A binder at this site on stage 0 sporulation protein F (Spo0F), a two-component response regulator from Bacillota, faces a mixed chemical problem. Hydrophobic side chains lie beside charged groups and exposed backbone, and covering the former risks stripping water from the latter.

Target sequence: MGKILIVDDQYGIRILLNEIFQREGYETFQAANGVQALAIVEKETPDLVILDMKIPGMDGLEILRRVKKMNESIQVIIMTAYGELDMIHEAIQLGAITHFAKPFDIDEIRAAVRKELPLSAK

Starting minibinder, 69 residues: SITLQSVKNYAKRLHQIFYRYYKKQGKEGVLEPLQGLEDFRRDINKETVKEAMQKEKDIIILFVDTINQ

The two are predicted to dock like this:
């Protein structure tokens, strides 16, 4: 069973992604900030982290760096604001596998997650 | 802490995501979750923060139900 950590300060976005991926068969965890995210990474060792880079008071690139330092095998998908090209380039250099701008396309993010954490055949 | 204004702002973000999904799918007649979110945003000042958050969650669950049909 694939483990997904969703990191976003926006309550509705966390609930939306959580409901989507739980129903697809993933085990999901939620964090509202970087401190919560790093604690969950240490405790649960998720296979994939979906990381909003624009959480107030959080250095998203530093969180990404720390997650990869803790376990390089953890895949990271970032979510950004439109037009954040320098941040996206740096995140990819740090090992993020792809990125999505908000408002994201649900089918595209579902496909990206399934590619990295294949589900059992239906 | 969560305020009614922040719940309203989060609902706006959800509306954009729901709208993009329905527009891409061409399902102009399948608007129940989108209409529910628009009604929620209009009427949110009538709610406590806890009530508003629960209603938003219910709308999200409805949306997820419809995309999995």
């Amino acid at each position: 069973m694939g483990k997904i950590l969703i990191v976003d300060d926006q309550y509705g976005i966390r609930i939306l992604l959580n409901e989507i991926f739980q129903r697809e068969g993933y085990e999901t965890f939620q964090a509202a900030n970087g401190v919560q995210a790093l604690a969950i990474v240490e405790k649960e060792t998720p296979d994939l982290v979906i990381l909003d880079m624009k959480i107030p008071g959080m250095d998203g690139l530093e969180i990404l760096r720390r997650v990869k330092k803790m376990n390089e095998s953890i895949q990271v998908i970032i979510m950004t604001a439109y037009g954040e090209l320098d941040m996206i380039h740096e995140a990819i250099q740090l090992g993020a596998i792809t990125h999505f701008a908000k408002p994201f396309d649900i089918d595209e993010i579902r496909a990206a997650v399934r590619k990295e954490l294949p589900l059992s055949a239906k | 802490s969560i305020t009614l204004q922040s719940v309203k702002n989060y609902a706006k973000r959800l509306h954009q995501i729901f709208y993009r999904y329905y527009k891409k799918q061409g399902k102009e007649g399948v608007l129940e979750p989108l209409q529910g979110l628009e009604d929620f945003r209009r009427d949110i000042n009538k709610e406590t923060v806890k009530e508003a958050m629960q209603k938003e969650k219910d709308i999200i669950i409805l949306f997820v139900d419809t995309i999995n049909q």

All structures and binding effects here, however plausible, are computed rather than measured. Each mutant is made from the parent sequence, meaning the best design so far, and compared with it. Residues belong to the binder unless marked as the target's.

## Mutant 1: F18→N

F18, in helix 1, only grazes target L16. Predicted effect on affinity: strongly detrimental. N18 makes no lasting target contact, and L14 loses its contact with target G12. The phenylalanine probably supports the binder's own packing, a job that small, polar asparagine does poorly.

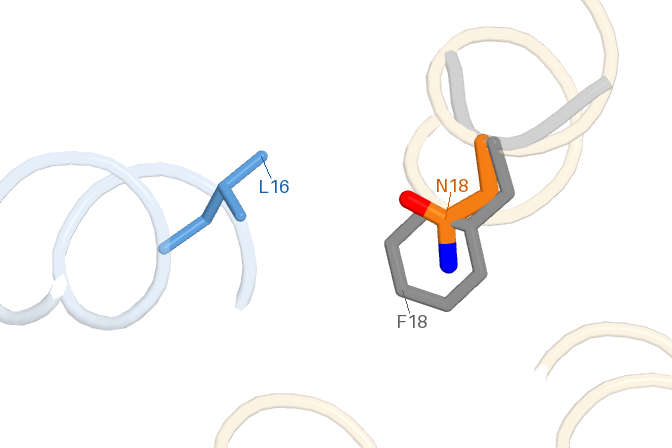
F18→N near target L16, with the old side chain gray, the new one orange and target residues blue. In every panel, a dashed line is a polar contact in that particular model; the text counts only contacts that most of the models share.

## Mutant 2: K57→R

K57, in helix 3, rests against target I15. The expectation is that arginine leaves binding essentially unchanged. R57 keeps that contact and adds a salt bridge to target E19, perhaps worth little because water competes for both charges. The parent sequence stays.

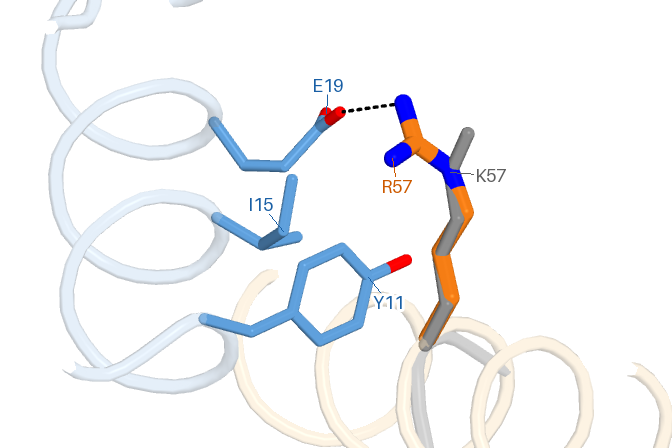
K57→R with target Y11, I15 and E19.

## Mutant 3: I60→L

I60, in helix 3, nestles against target G12, I15 and L16. Set against the parent sequence, this mutant is predicted to bind far less well. No reliable bound arrangement emerges. Since leucine matches isoleucine in size and is similarly hydrophobic, side-chain shape seems to matter here.

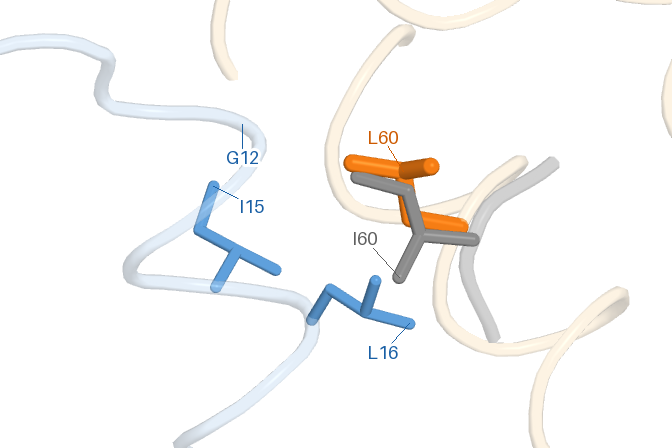
I60→L with target G12, I15 and L16.

## Mutant 4: I17→W

I17, in helix 1, touches target L16, P103, F104 and I106. Computed effect on affinity: detrimental. W17 reaches target I13 but gives up target I106, while neighbouring L14 and Q16 lose their packing on the target. The bulky indole probably props the surfaces apart.

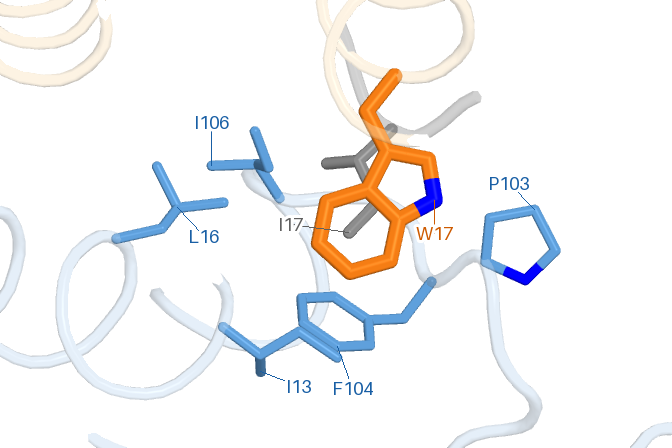
I17→W with target I13, L16, P103, F104 and I106.

## Mutant 5: R13→M

R13, in helix 1, brushes target Q10. The prediction is that methionine strengthens binding, and this mutant becomes the parent sequence. M13 lies against target I13, K102 and P103; elsewhere, I61 now meets target E19 and Y10 leaves target Y11. A flexible, uncharged chain plausibly suits this largely hydrocarbon surface better than arginine does.

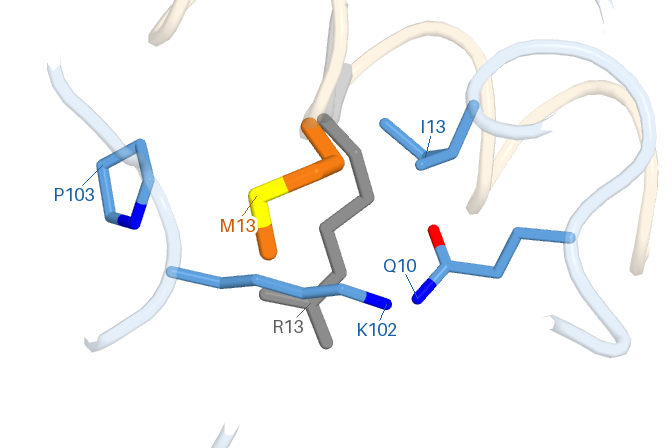
R13→M with target Q10, I13, K102 and P103.

## Mutant 6: M53→L, I60→K, I61→L

Along helix 3, M53 touches target Y11, I60 touches target G12, I15 and L16, and I61 touches target E19. Compared with the parent sequence, modelled binding is far inferior, and the binder cannot be placed with confidence. Burying a charge at position 60 is a likely cause, though the three effects cannot be separated.

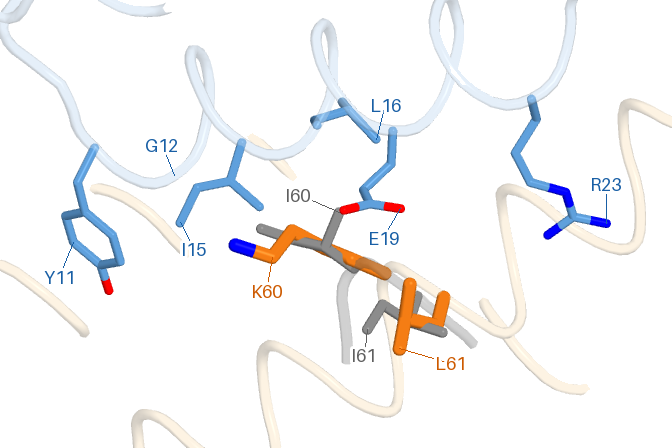
I60→K and I61→L with target Y11, G12, I15, L16, E19 and R23.

## Mutant 7: Q54→E

Q54, in helix 3, has no consistent partner on the target. Effect on affinity: none expected. E54 finds no partner either, so its charge presumably remains in solvent. The replacement is not kept.

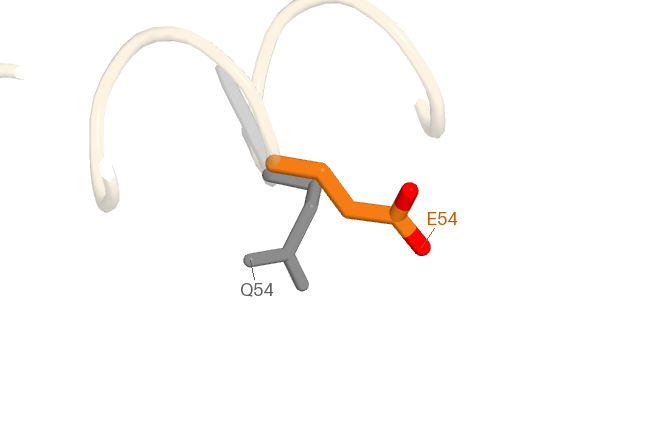
Q54→E, with no target residue near enough to draw.

## Mutant 8: Y10→K, D65→P, I67→V

Y10, in helix 1, hydrogen-bonds to target D9 and touches target Q10. In helix 3, D65 pairs with target R23 and I67 meets target I20. Together the replacements are expected to weaken binding greatly, and no trustworthy complex results. Proline removes a charge and may disrupt the helix, but either other replacement could contribute.

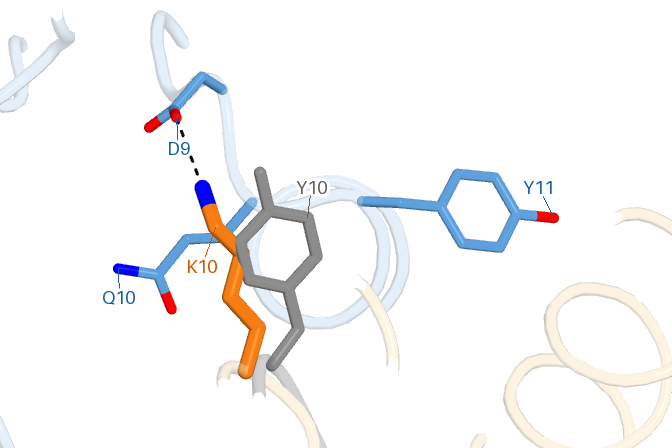
Y10→K with target D9, Q10 and Y11.

## Mutant 9: K24→H, I60→Y, I61→Y

K24, in helix 1, forms a salt bridge with target D105; I60 covers target G12, I15 and L16, and I61 meets target E19. Beside the parent sequence, this mutant is far inferior in predicted binding. Its placement is uncertain, so crowding by the tyrosines and loss of the salt bridge are only possible explanations.

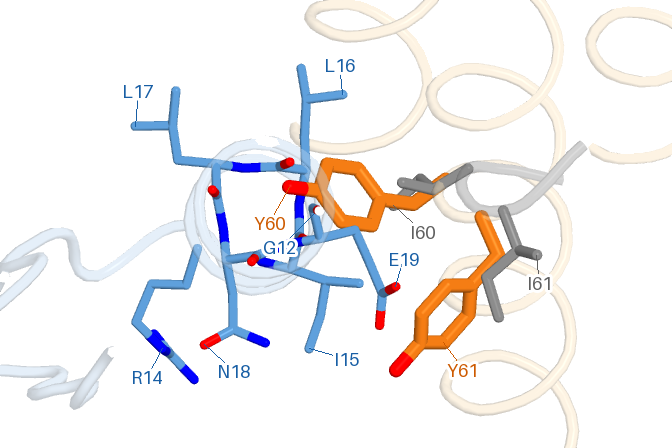
I60→Y and I61→Y, overlaid on the parent's pose, with target residues including G12, I15, L16 and E19.

## Mutant 10: Y10→D

Y10 hydrogen-bonds to target D9 and leans on target Q10. Predicted effect on affinity: strongly beneficial, giving a new parent sequence. D10 hydrogen-bonds to target Q10 and to the backbone of target Y11 and G12, while I2 gains contact with target Y11. A target helix begins here, and a short carboxylate probably caps its free backbone NH groups while complementing the helix dipole.

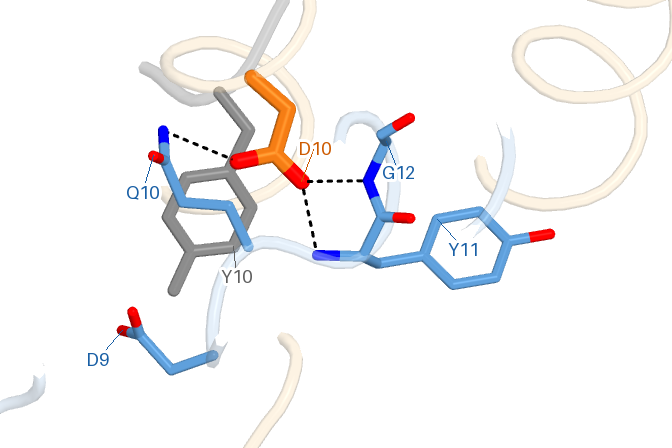
Y10→D with target D9, Q10, Y11 and G12.

## Mutant 11: I61→F

I61, in helix 3, lies against target E19. Phenylalanine is expected to leave binding about the same, and is not kept. F61 touches the same residue, so the larger ring apparently finds nothing more to cover.

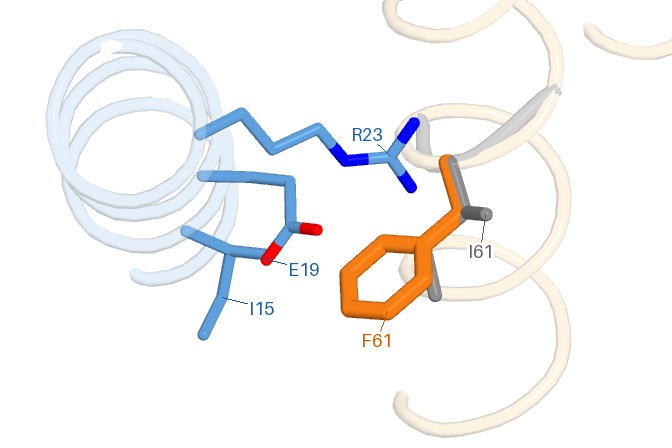
I61→F with target I15, E19 and R23.

## Mutant 12: Q25→N

Q25, in helix 1, hydrogen-bonds to target D107. In computed binding, this mutant is indistinguishable from the parent sequence, which stays. N25 preserves the bond, suggesting that either amide can reach. K24 also gains a salt bridge to target D107, without evident benefit.

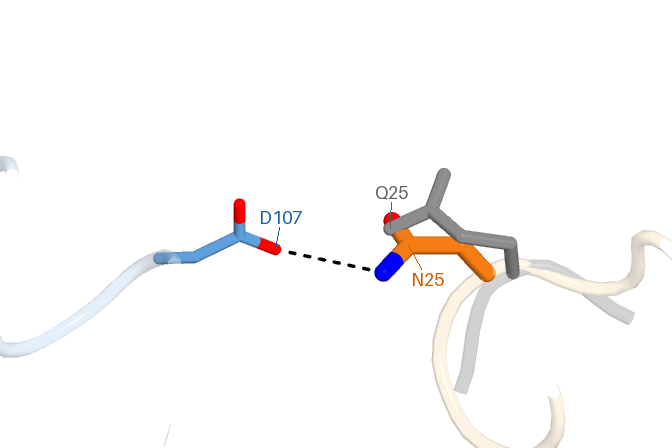
Q25→N with target D107.

## Mutant 13: K50→E

K50, in helix 3, makes no stable contact with the target. Effect on affinity: none expected. E50 also stays clear, which probably explains why charge reversal is tolerated, although R20 gains a salt bridge to target D105. The parent sequence is retained.

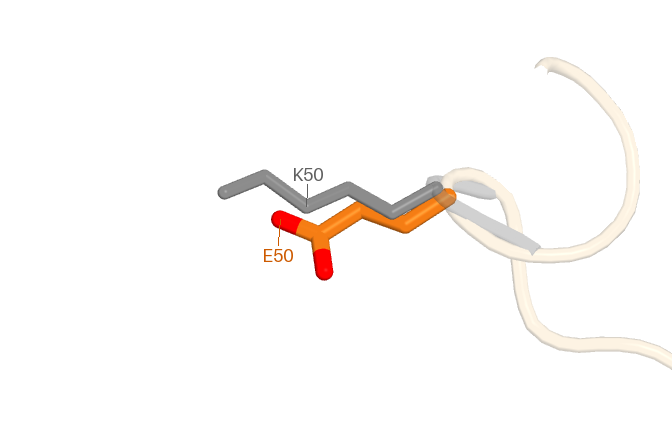
K50→E, with no target residue near enough to draw.

## Mutant 14: I60→F

I60 still sits against target G12, I15 and L16. The prediction is that phenylalanine weakens binding greatly. F60 touches target G12 and I15, but both it and I17 lose target L16, and M53 loses a backbone hydrogen bond to target Y11. Like the leucine result, this suggests a spot that demands isoleucine's shape rather than hydrophobicity alone.

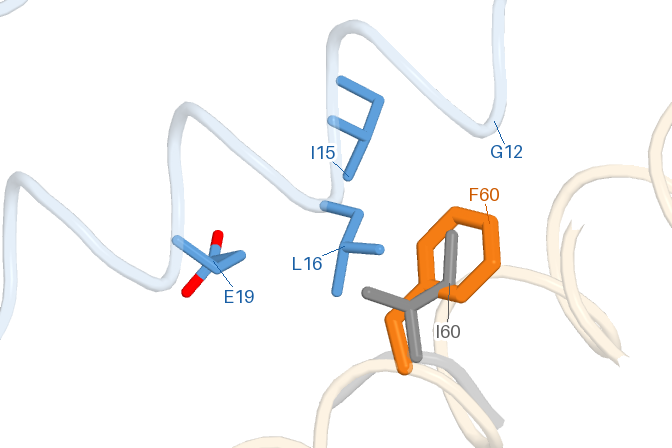
I60→F with target G12, I15, L16 and E19.

## Mutant 15: Q16→K, Q25→H, E56→L

In helix 1, Q16 touches target P103 and Q25 hydrogen-bonds to target D107; in helix 3, E56 skims target Y11 and G12. Set against the parent sequence, modelled binding is superior, and all three replacements are carried forward. K16 and H25 keep their predecessors' contacts, and L56 settles against target Y11. K24 gains a salt bridge to target D107, while M13 loses target I13. Leucine on the aromatic ring may help, as may extra positive charge near acidic target residues, but no replacement can be credited alone.

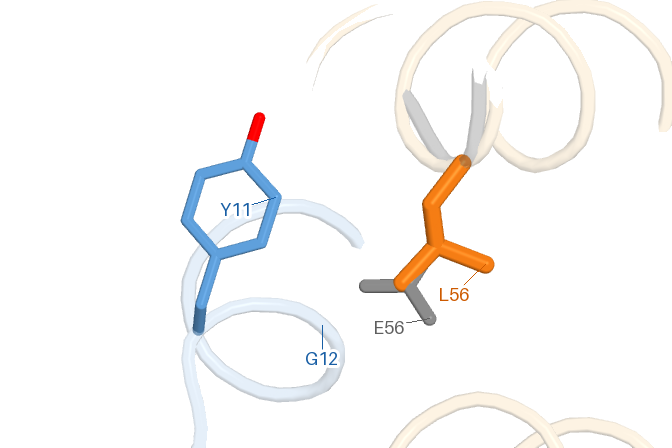
E56→L with target Y11 and G12.

## Mutant 16: K46→N

K46, in helix 2, has no regular target contact. Asparagine is predicted to leave binding unchanged, and is not adopted. N46 likewise has no partner, consistent with a position outside the interface.

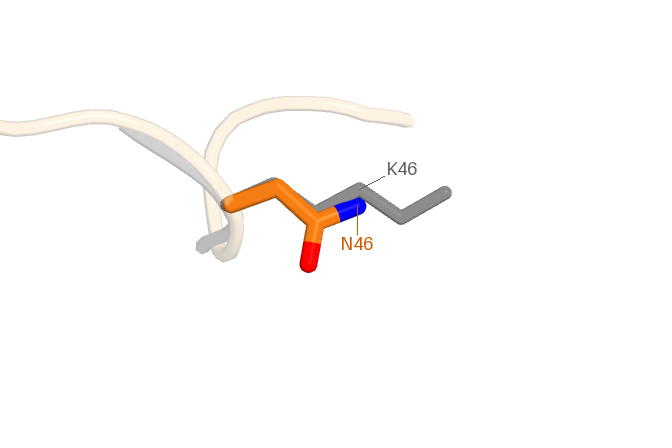
K46→N, with no target residue near enough to draw.

## Mutant 17: F63→L

F63, in helix 3, contacts target L16 and I106. Compared with the parent sequence, predicted binding is indistinguishable, so F63 stays. L63 loses steady contact, but F18, Y21 and I67 now touch target I106, and this repacking may compensate.

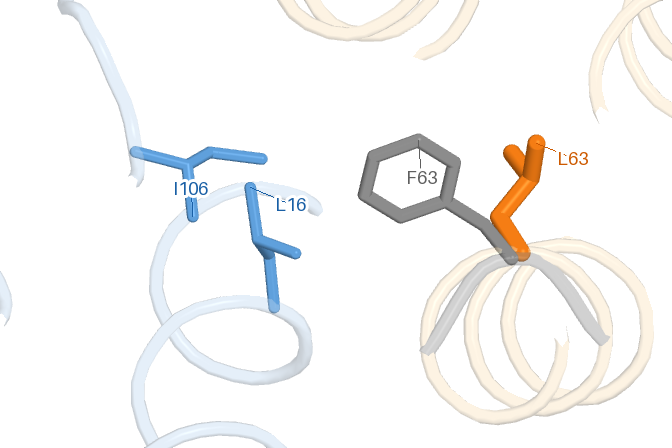
F63→L with target L16 and I106.

## The resulting design

The best design is mutant 15, which carries Y10→D, R13→M, Q16→K, Q25→H and E56→L. Its interface is confidently modelled, and its predicted binding is far better than that of the start.

Final sequence: SITLQSVKNDAKMLHKIFYRYYKKHGKEGVLEPLQGLEDFRRDINKETVKEAMQKLKDIIILFVDTINQ

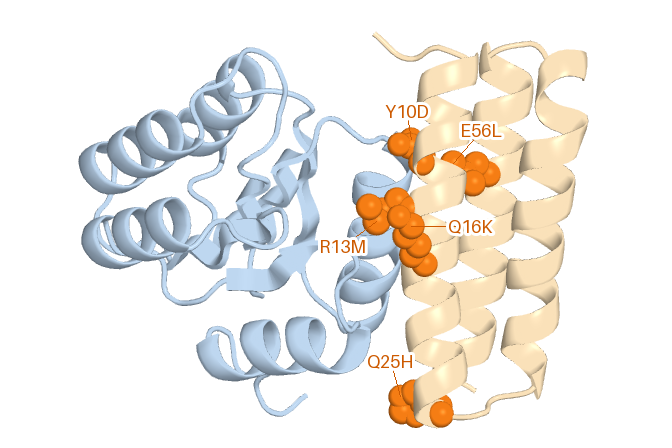
The final complex, with the target pale blue, the binder pale orange and side chains that differ from the start as orange spheres.

## What the target wants

The predictions favor a closely fitted hydrophobic centre supplied by helices 1 and 3. Isoleucine is preferred at position 60, against target G12, I15 and L16, and at position 17, between target L16 and the target loop holding P103 and F104. Methionine at 13 extends that surface, L14 and V64 flank it, and phenylalanine at 18 appears to support it. At position 10, they strongly favor aspartate facing the start of the target helix.

Around the rim, K24 and H25 meet the target's acidic D105 and D107 region, R20 bonds to the backbone of target P103, and D65 pairs with target R23. K16, H25 and L56 are favored as a group. Positions 46, 50, 54, 57, 61 and 63 tolerate the single replacements tried, and an added salt bridge need not improve predicted binding. The changes to avoid are tryptophan's bulk at 17, a small polar residue at 18, and any reshaping of I60, even to leucine.